Mutations in a nanobody designed against acylphosphatase

The target is acylphosphatase from Burkholderia ambifaria, a small enzyme that hydrolyzes acyl phosphates. Its binding site for the nanobody spans helices and neighboring strands, and mixes nonpolar with charged side chains. All structures and binding effects described here are computed predictions, not experimental measurements.

Target sequence: MSRNELDERIETYYVRVRGVVQGVGFRHATVREAHALKLRGWVANLEDGSVEAMIQGPGAQIDRMLAWLRHGPPAARVTEVTFEERLIERRFDRFQQQ

Starting nanobody sequence: QVQLVESGGGLVQPGGSLRLSCVASGFPLSDVPFRAMGWFRQAPGKEREGLSRIFLYSDGATSYSDSVKGRFTISRDNAKNTVYLQMNSLKPEDTAVYYCARSAAGATSWSQYPFWGQGTQVTVSS

The two are predicted to dock like this:
Amino acid sequence: MSRNELDERIETYYVRVRGVVQGVGFRHATVREAHALKLRGWVANLEDGSVEAMIQGPGAQIDRMLAWLRHGPPAARVTEVTFEERLIERRFDRFQQQ
Amino acid sequence: QVQLVESGGGLVQPGGSLRLSCVASGFPLSDVPFRAMGWFRQAPGKEREGLSRIFLYSDGATSYSDSVKGRFTISRDNAKNTVYLQMNSLKPEDTAVYYCARSAAGATSWSQYPFWGQGTQVTVSS
């Protein structure tokens, strides 16, 4: 097995995004960004007005996604992004809005 | 293709100095506001010990364990994608394999460094 194959680590993070983030196309934009970064997982609205997501993929793409989530689509006003690594064995096969 | 390669280890007399290097490939060491790089060591028969870390956002905050504070200095060179550990006033008890490691995003403890290199041996002996 080559060293390059051993370097393709997959990471999984639970993310919570707060601010003016619902009703502004946030979930749709998140799906588009995740697709562009080849990330898997899901994004959903919570009843408290925040957006939650599970994002899964290589660390570099995770970093880019977390940075993007701090701004979101133009209509959003993101005030806080929190995230925590989840050590799960499940592999998502797509990125979906829920 | 993420890789960390440590170098600069060797044999040194007590009181001497060494500078370790950790070359990172597959990710940058700048503009990564959610990650840190750390140096760890492991002596035979002992658990791996966290020594120092540097946060990868613009101000590059650092922290040190009590066992090395004042003697070791962590730094980075973003242009070379390299993290350094300057080790001064070395003692026989500093003999160990030294590892460079990259944290999980948002890490707050030494246990959250899941990716590390193969290590470099430092031996402090007469």

Residues are numbered sequentially along each chain, without an antibody numbering scheme. On the target, one helix contributes G59, A60, I62, D63, R64, L66, A67 and R70, and the strands contribute E11, Y13, F83 and E85. The N-terminal stretch, including D7 and R9, also takes part. Each trial mutates the parent sequence, meaning the best design so far, and is judged against it.

The first trial makes G106→Y in CDR3, where the glycine only grazes target F83. The mutation appears detrimental to predicted binding. No reliable bound arrangement emerges, so the tyrosine's contacts are unknown. A large ring may not fit here, or the loop may need a backbone shape that glycine adopts more easily.

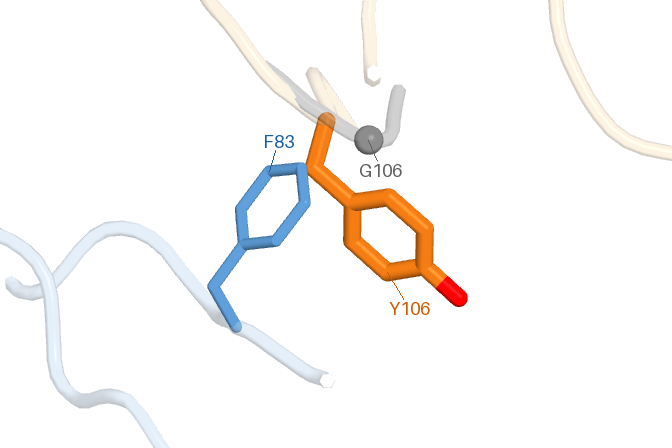
G106→Y near target F83, with the old side chain in gray, the new one in orange and target residues in blue. Throughout, dashed lines are the polar contacts of just the one model drawn; only those that persist from model to model count as bonds in the text.

In trial 2 the binder is altered by F34→N in CDR1, replacing a ring that rests against target L66, A67, R70 and F83. Its predicted grip is thereby loosened, and the variant cannot be placed on the target with confidence. A short, polar amide is probably a poor substitute for phenylalanine on this largely nonpolar patch.

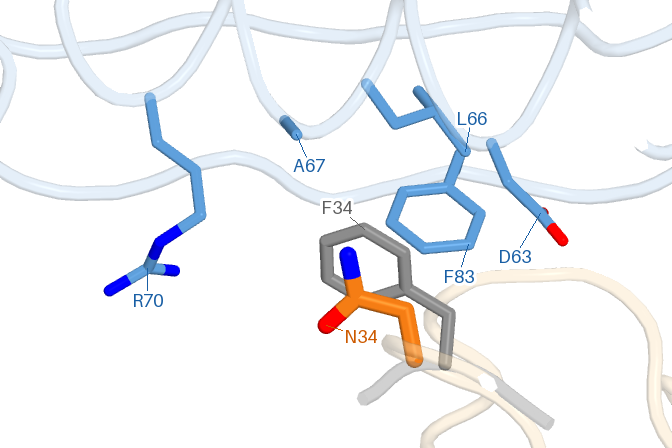
F34→N with target D63, L66, A67, R70 and F83.

Trial 3 makes F34→I, offering the same patch a branched aliphatic side chain. In comparison to the parent sequence, this binder shows a loss of predicted affinity, and its position on the target is again uncertain. Hydrophobicity alone seems insufficient, since isoleucine is nonpolar but lacks the reach and flat face of the ring.

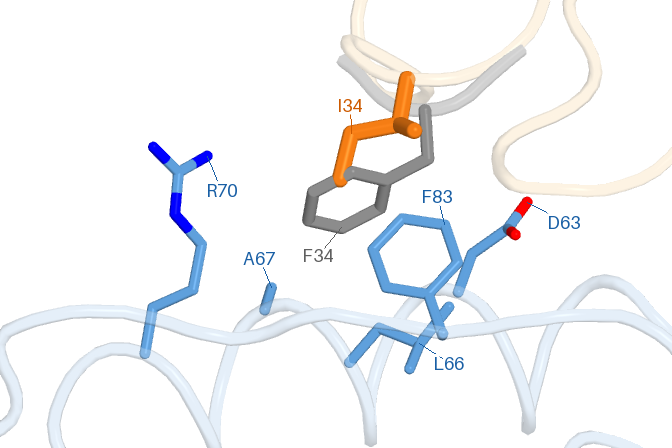
F34→I, laid onto the earlier design's pose, with target D63, L66, A67, R70 and F83.

Trial 4 makes Y57→G in CDR2, removing a tyrosine that has no stable contact with the target. The mutation appears strongly beneficial to predicted binding. The glycine makes no stable contact either, but the nanobody shifts: its V32 and P33 now lie against target D63, and F34 gains a backbone hydrogen bond to that residue. The effect is probably indirect, with lost bulk or added flexibility in CDR2 letting CDR1 settle against the helix. This variant becomes the parent sequence.

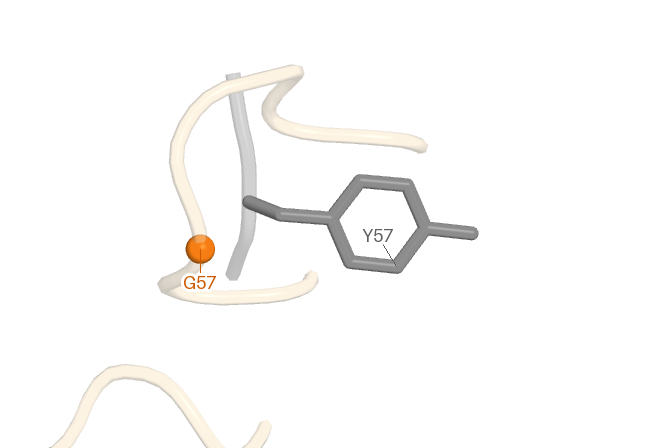
Y57→G, with no target residue close enough to be drawn.

In trial 5 the binder is altered by P33→H, at the CDR1 proline that now touches target D63. Its modelled hold is greatly weakened. The histidine finds no lasting partner, the binder moves, and its V32 and F34 lose their contacts with D63, including the backbone hydrogen bond. Proline restricts the backbone, and may thereby keep its neighbors in position against the helix.

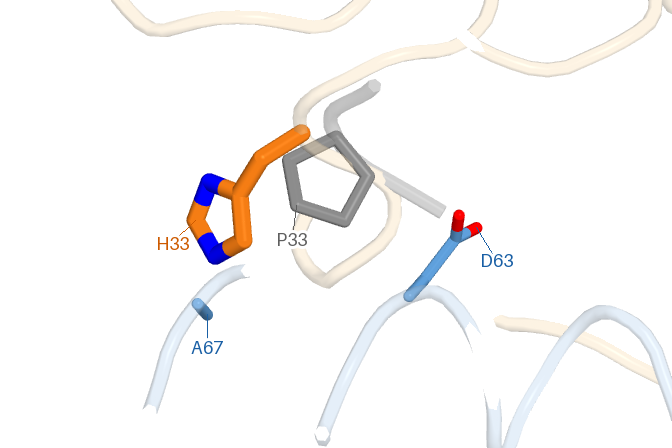
P33→H with target D63 and A67.

Trial 6 makes A105→K in CDR3. The alanine sits against target Y13 and F83 and forms a backbone hydrogen bond to Y13. Compared with the parent sequence, the lysine variant shows a loss of computed affinity. This comes despite new salt bridges to target E11 and D63, a hydrogen bond to the G59 backbone, and packing against Y13, I62, D63, L66 and F83. The nanobody is displaced, its V2 reaching target N4 and its P33 sliding to target A67 and R70. The hydrogen bond to Y13 disappears, as do the contacts of binder P33 and F34 with D63. Accommodating the long side chain apparently costs more than its contacts repay.

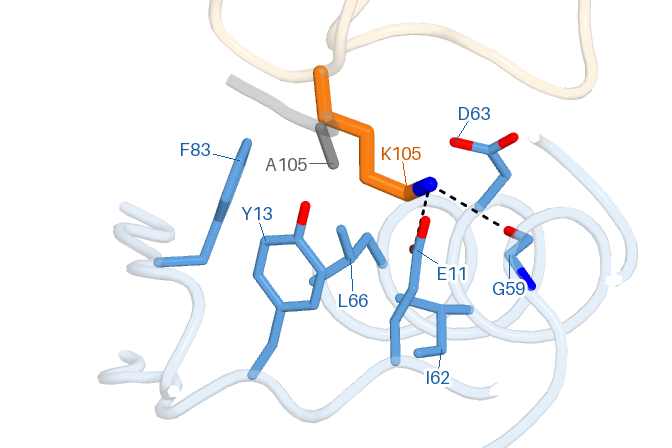
A105→K with target E11, Y13, G59, I62, D63, L66 and F83.

Trial 7 repeats F34→I, now in a parent sequence carrying G57. Here the phenylalanine touches target D63 as well as L66, A67, R70 and F83, and has its backbone hydrogen bond to D63. The mutation appears severely detrimental to predicted binding, and no dependable complex results. The new seating of CDR1 does not seem to relieve the need for the ring.

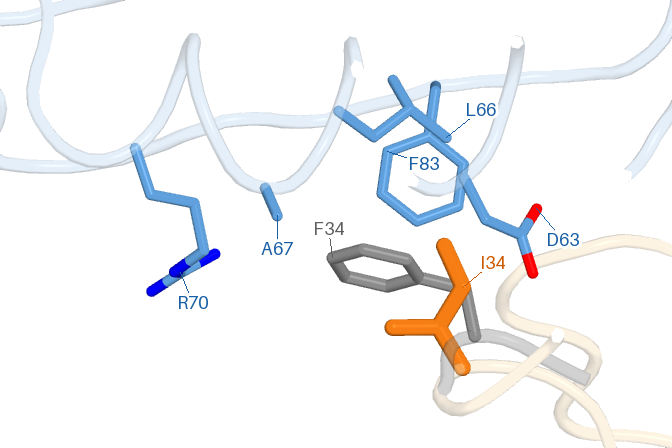
F34→I with target D63, L66, A67, R70 and F83.

In trial 8 the binder is altered by D31→L, replacing a CDR1 aspartate that forms a salt bridge with target R64. Its predicted grip stays about as it was. The leucine merely brushes target A60 and D63. The lost bridge probably contributes little, as is common for charge pairs that compete with water. The parent sequence keeps D31.

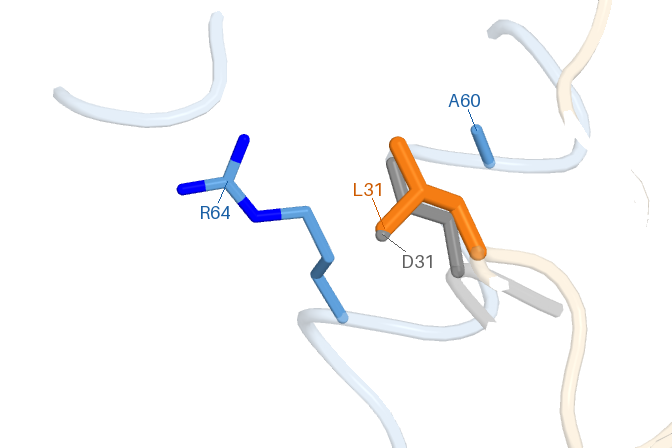
D31→L with target A60 and R64.

Trial 9 makes R35→N in CDR1. The arginine forms salt bridges with target E11 and D63, lies against D63, and donates a hydrogen bond to the backbone of G59. Relative to the parent sequence, the variant shows a large loss of predicted affinity and has no well-defined binding mode. Asparagine is neutral and probably too short to link the acidic groups on strand and helix.

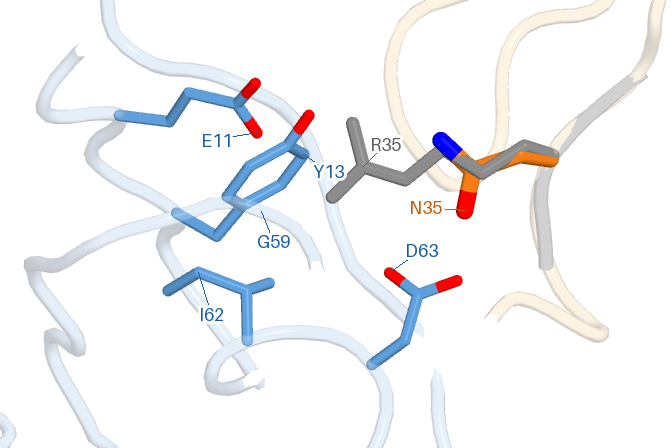
R35→N, laid onto the earlier design's pose, with target E11, Y13, G59, I62 and D63.

Trial 10 makes R35→Y, putting an aromatic side chain where arginine engages target E11, G59 and D63. This mutation appears highly detrimental to modelled binding, and the complex again cannot be predicted reliably. Tyrosine offers bulk and a hydrogen bond donor, so the two results together suggest that the position needs arginine's positive charge as well as its reach.

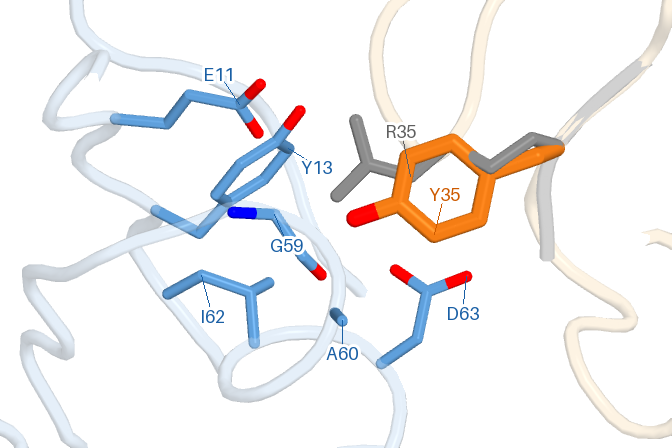
R35→Y, laid onto the earlier design's pose, with target E11, Y13, G59, A60, I62 and D63.

In trial 11 the binder is altered by F27→M, at a CDR1 residue with no persistent target contact. Its hold is predicted to loosen. Methionine also makes no persistent contact, but the binder shifts. Its R102 gains a salt bridge to target D63, while its P33 and F34 lose their contacts with that residue. F27 may support the shape of CDR1 from within the nanobody.

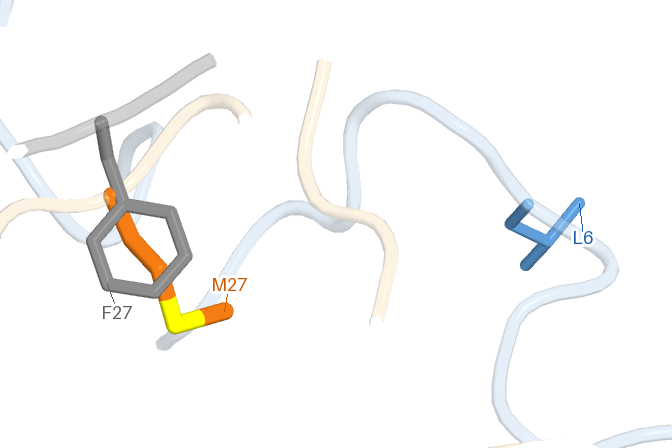
F27→M with target L6.

Trial 12 makes A105→S, adding a hydroxyl to the methyl group that lies against target Y13 and F83. In comparison to the parent sequence, this binder shows a large loss of computed affinity, and its placement is too uncertain to assign contacts. A hydroxyl beside these rings may give up water without finding a new partner. Because serine and lysine both fare worse than alanine, the position seems to favor a side chain that is both small and nonpolar.

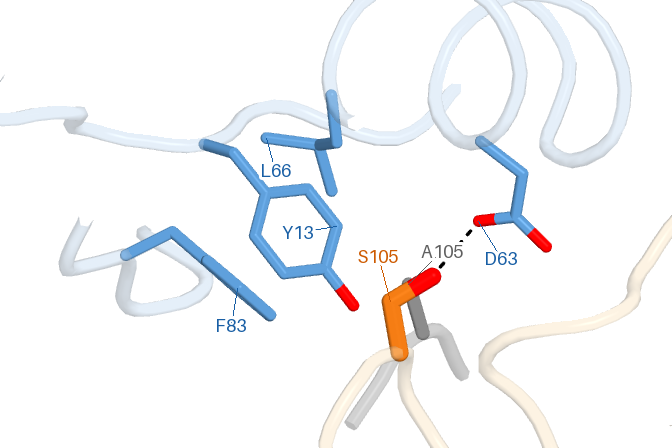
A105→S with target Y13, D63, L66 and F83.

Trial 13 makes V32→Y in CDR1, where the valine touches target D63. The mutation appears highly beneficial to predicted binding. The tyrosine lies over target G59 and A60, although binder F115 loses its contact with target R9. Glycine and alanine leave the helix surface fairly open, and a broad ring can plausibly cover it better than valine. Y32 joins G57 in the parent sequence.

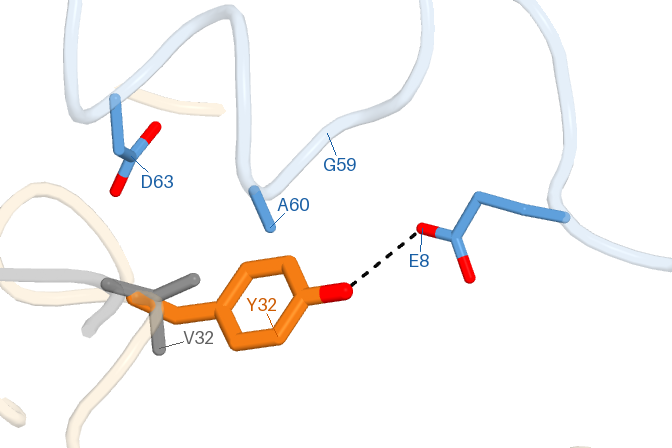
V32→Y with target E8, G59, A60 and D63.

In trial 14 the binder is altered by F34→M, exchanging the ring on target D63, L66, A67, R70 and F83 for a flexible nonpolar chain. Its computed grip is thereby loosened. Methionine preserves the backbone hydrogen bond to D63 and the packing on D63, L66 and F83, but gives up A67 and R70. Binder R102 also comes near the like charge of target R9. Incomplete coverage of the patch is the likely cost.

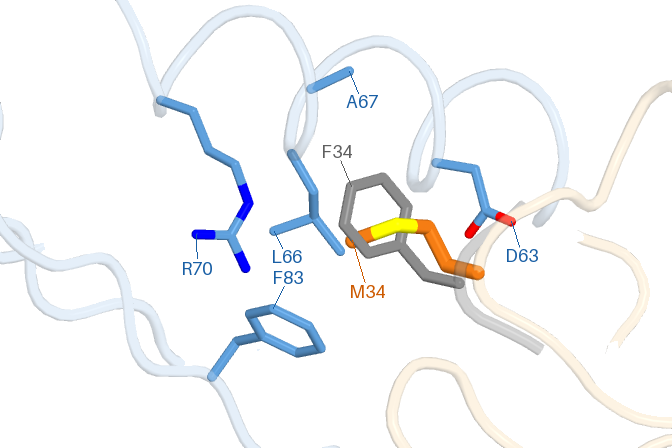
F34→M with target D63, L66, A67, R70 and F83.

Trial 15 makes P33→N, again replacing the proline that rests on target D63. Against the parent sequence, the variant shows a steep drop in predicted affinity. Yet the asparagine forms a backbone hydrogen bond to D63, and binder Y32 gains both contact with D63 and a hydrogen bond to the backbone of target A60. These contacts do not explain the loss. As with histidine, the missing rigidity of proline may be responsible.

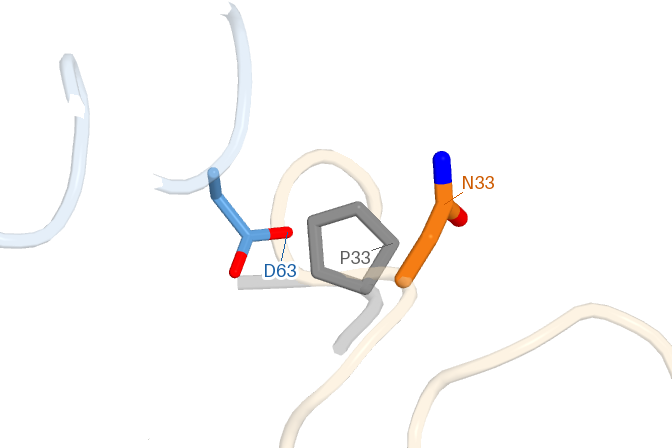
P33→N with target D63.

Trial 16 makes F34→Q, placing a polar amide where the ring spans the target from D63 to R70 and across to F83. The mutation appears strongly detrimental to computed binding. Glutamine retains only the packing and backbone hydrogen bond at D63. Elsewhere, binder R102 pairs with target E11 while approaching the positive R9, and binder A104 meets target E85. Taken together, the substitutions at position 34 suggest that both nonpolar character and the ring's shape matter.

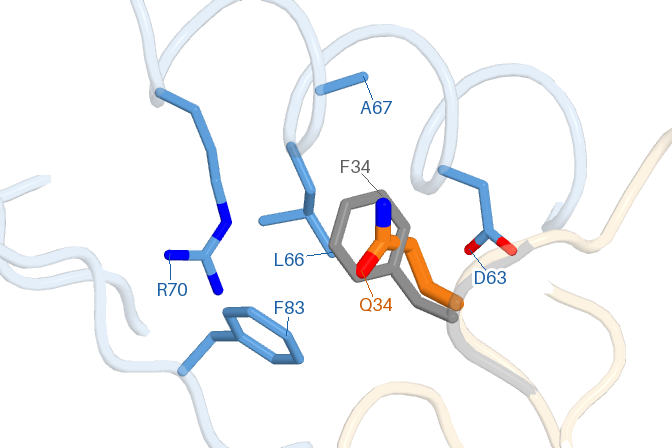
F34→Q with target D63, L66, A67, R70 and F83.

In trial 17 the binder is altered by A104→S, at a CDR3 alanine in only glancing contact with target Y13 and E85. Its predicted hold is essentially unchanged. The serine forms a hydrogen bond to E85, which may simply replace bonds that both groups would otherwise make with water. The mutation is not carried forward.

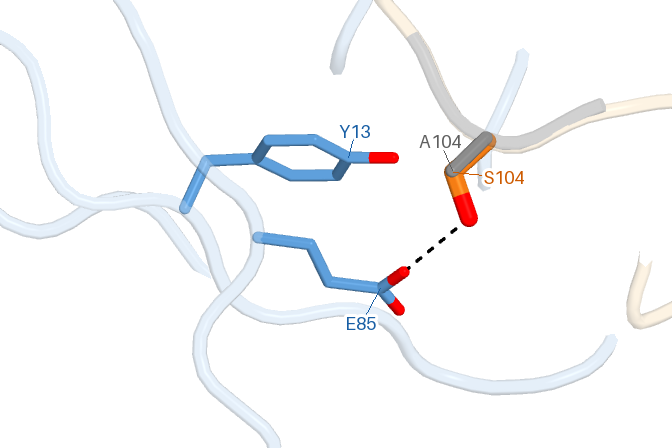
A104→S with target Y13 and E85.

Trial 18 makes Y32→F, removing the hydroxyl from the ring that covers target G59 and A60. Compared with the parent sequence, this binder shows no appreciable change in predicted affinity. Phenylalanine covers the same residues, which suggests that the ring accounts for most of the advantage over valine. The parent sequence keeps Y32.

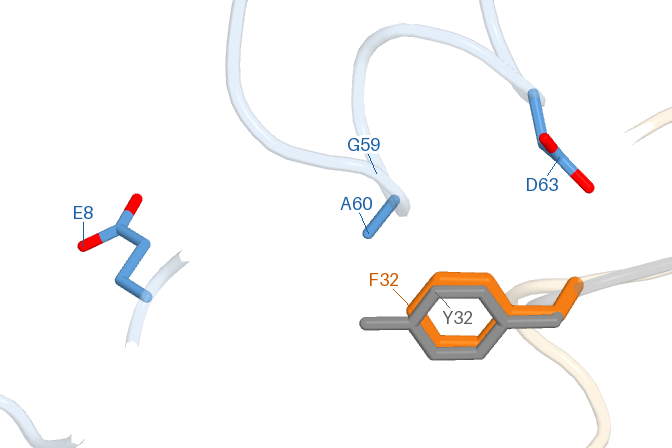
Y32→F with target E8, G59, A60 and D63.

Trial 19 makes P114→R in CDR3, where the proline lies against target R9. The mutation appears beneficial to predicted binding. The arginine maintains contact with R9 and adds a salt bridge to target E85, while binder A104 settles against E85 as well. These gains apparently outweigh the repulsion between the two nearby arginines, and the mutation is retained.

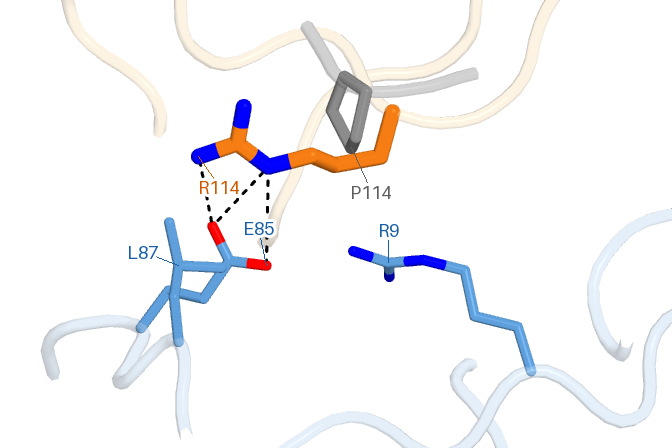
P114→R with target R9, E85 and L87.

The best design overall carries V32→Y/Y57→G/P114→R. It is predicted to bind far better than the starting nanobody, and its interface is modelled with confidence.

Final nanobody sequence: QVQLVESGGGLVQPGGSLRLSCVASGFPLSDYPFRAMGWFRQAPGKEREGLSRIFLGSDGATSYSDSVKGRFTISRDNAKNTVYLQMNSLKPEDTAVYYCARSAAGATSWSQYRFWGQGTQVTVSS

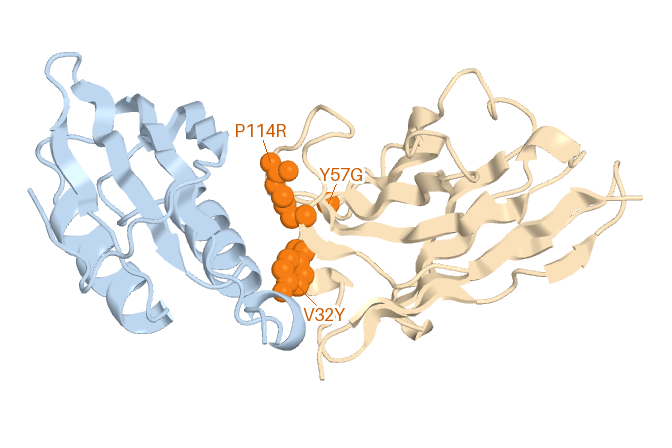
The final complex, with the target in pale blue, the binder in pale orange and the side chains that differ from the start as orange spheres.

Against this target, the predictions favor a binder whose CDR1 sits closely on the helix around target D63. That loop does best with tyrosine or phenylalanine at 32 to cover target G59 and A60, proline at 33, phenylalanine at 34 to span target L66, A67, R70 and F83, and arginine at 35 to bridge target E11 and D63. In CDR3, they favor alanine at 105 against target Y13 and F83, and arginine at 114 to reach target E85. Away from direct contact, glycine is preferred to tyrosine at binder position 57, and phenylalanine to methionine at 27. Binder positions 31 and 104 tolerate the substitutions tried.

The predictions disfavor polar or aliphatic replacements for binder F34, neutral replacements for R35, loss of the proline at 33, polar or long side chains at 105, and a bulky ring at 106. They also disfavor added salt bridges that come at the price of moving CDR1 off target D63.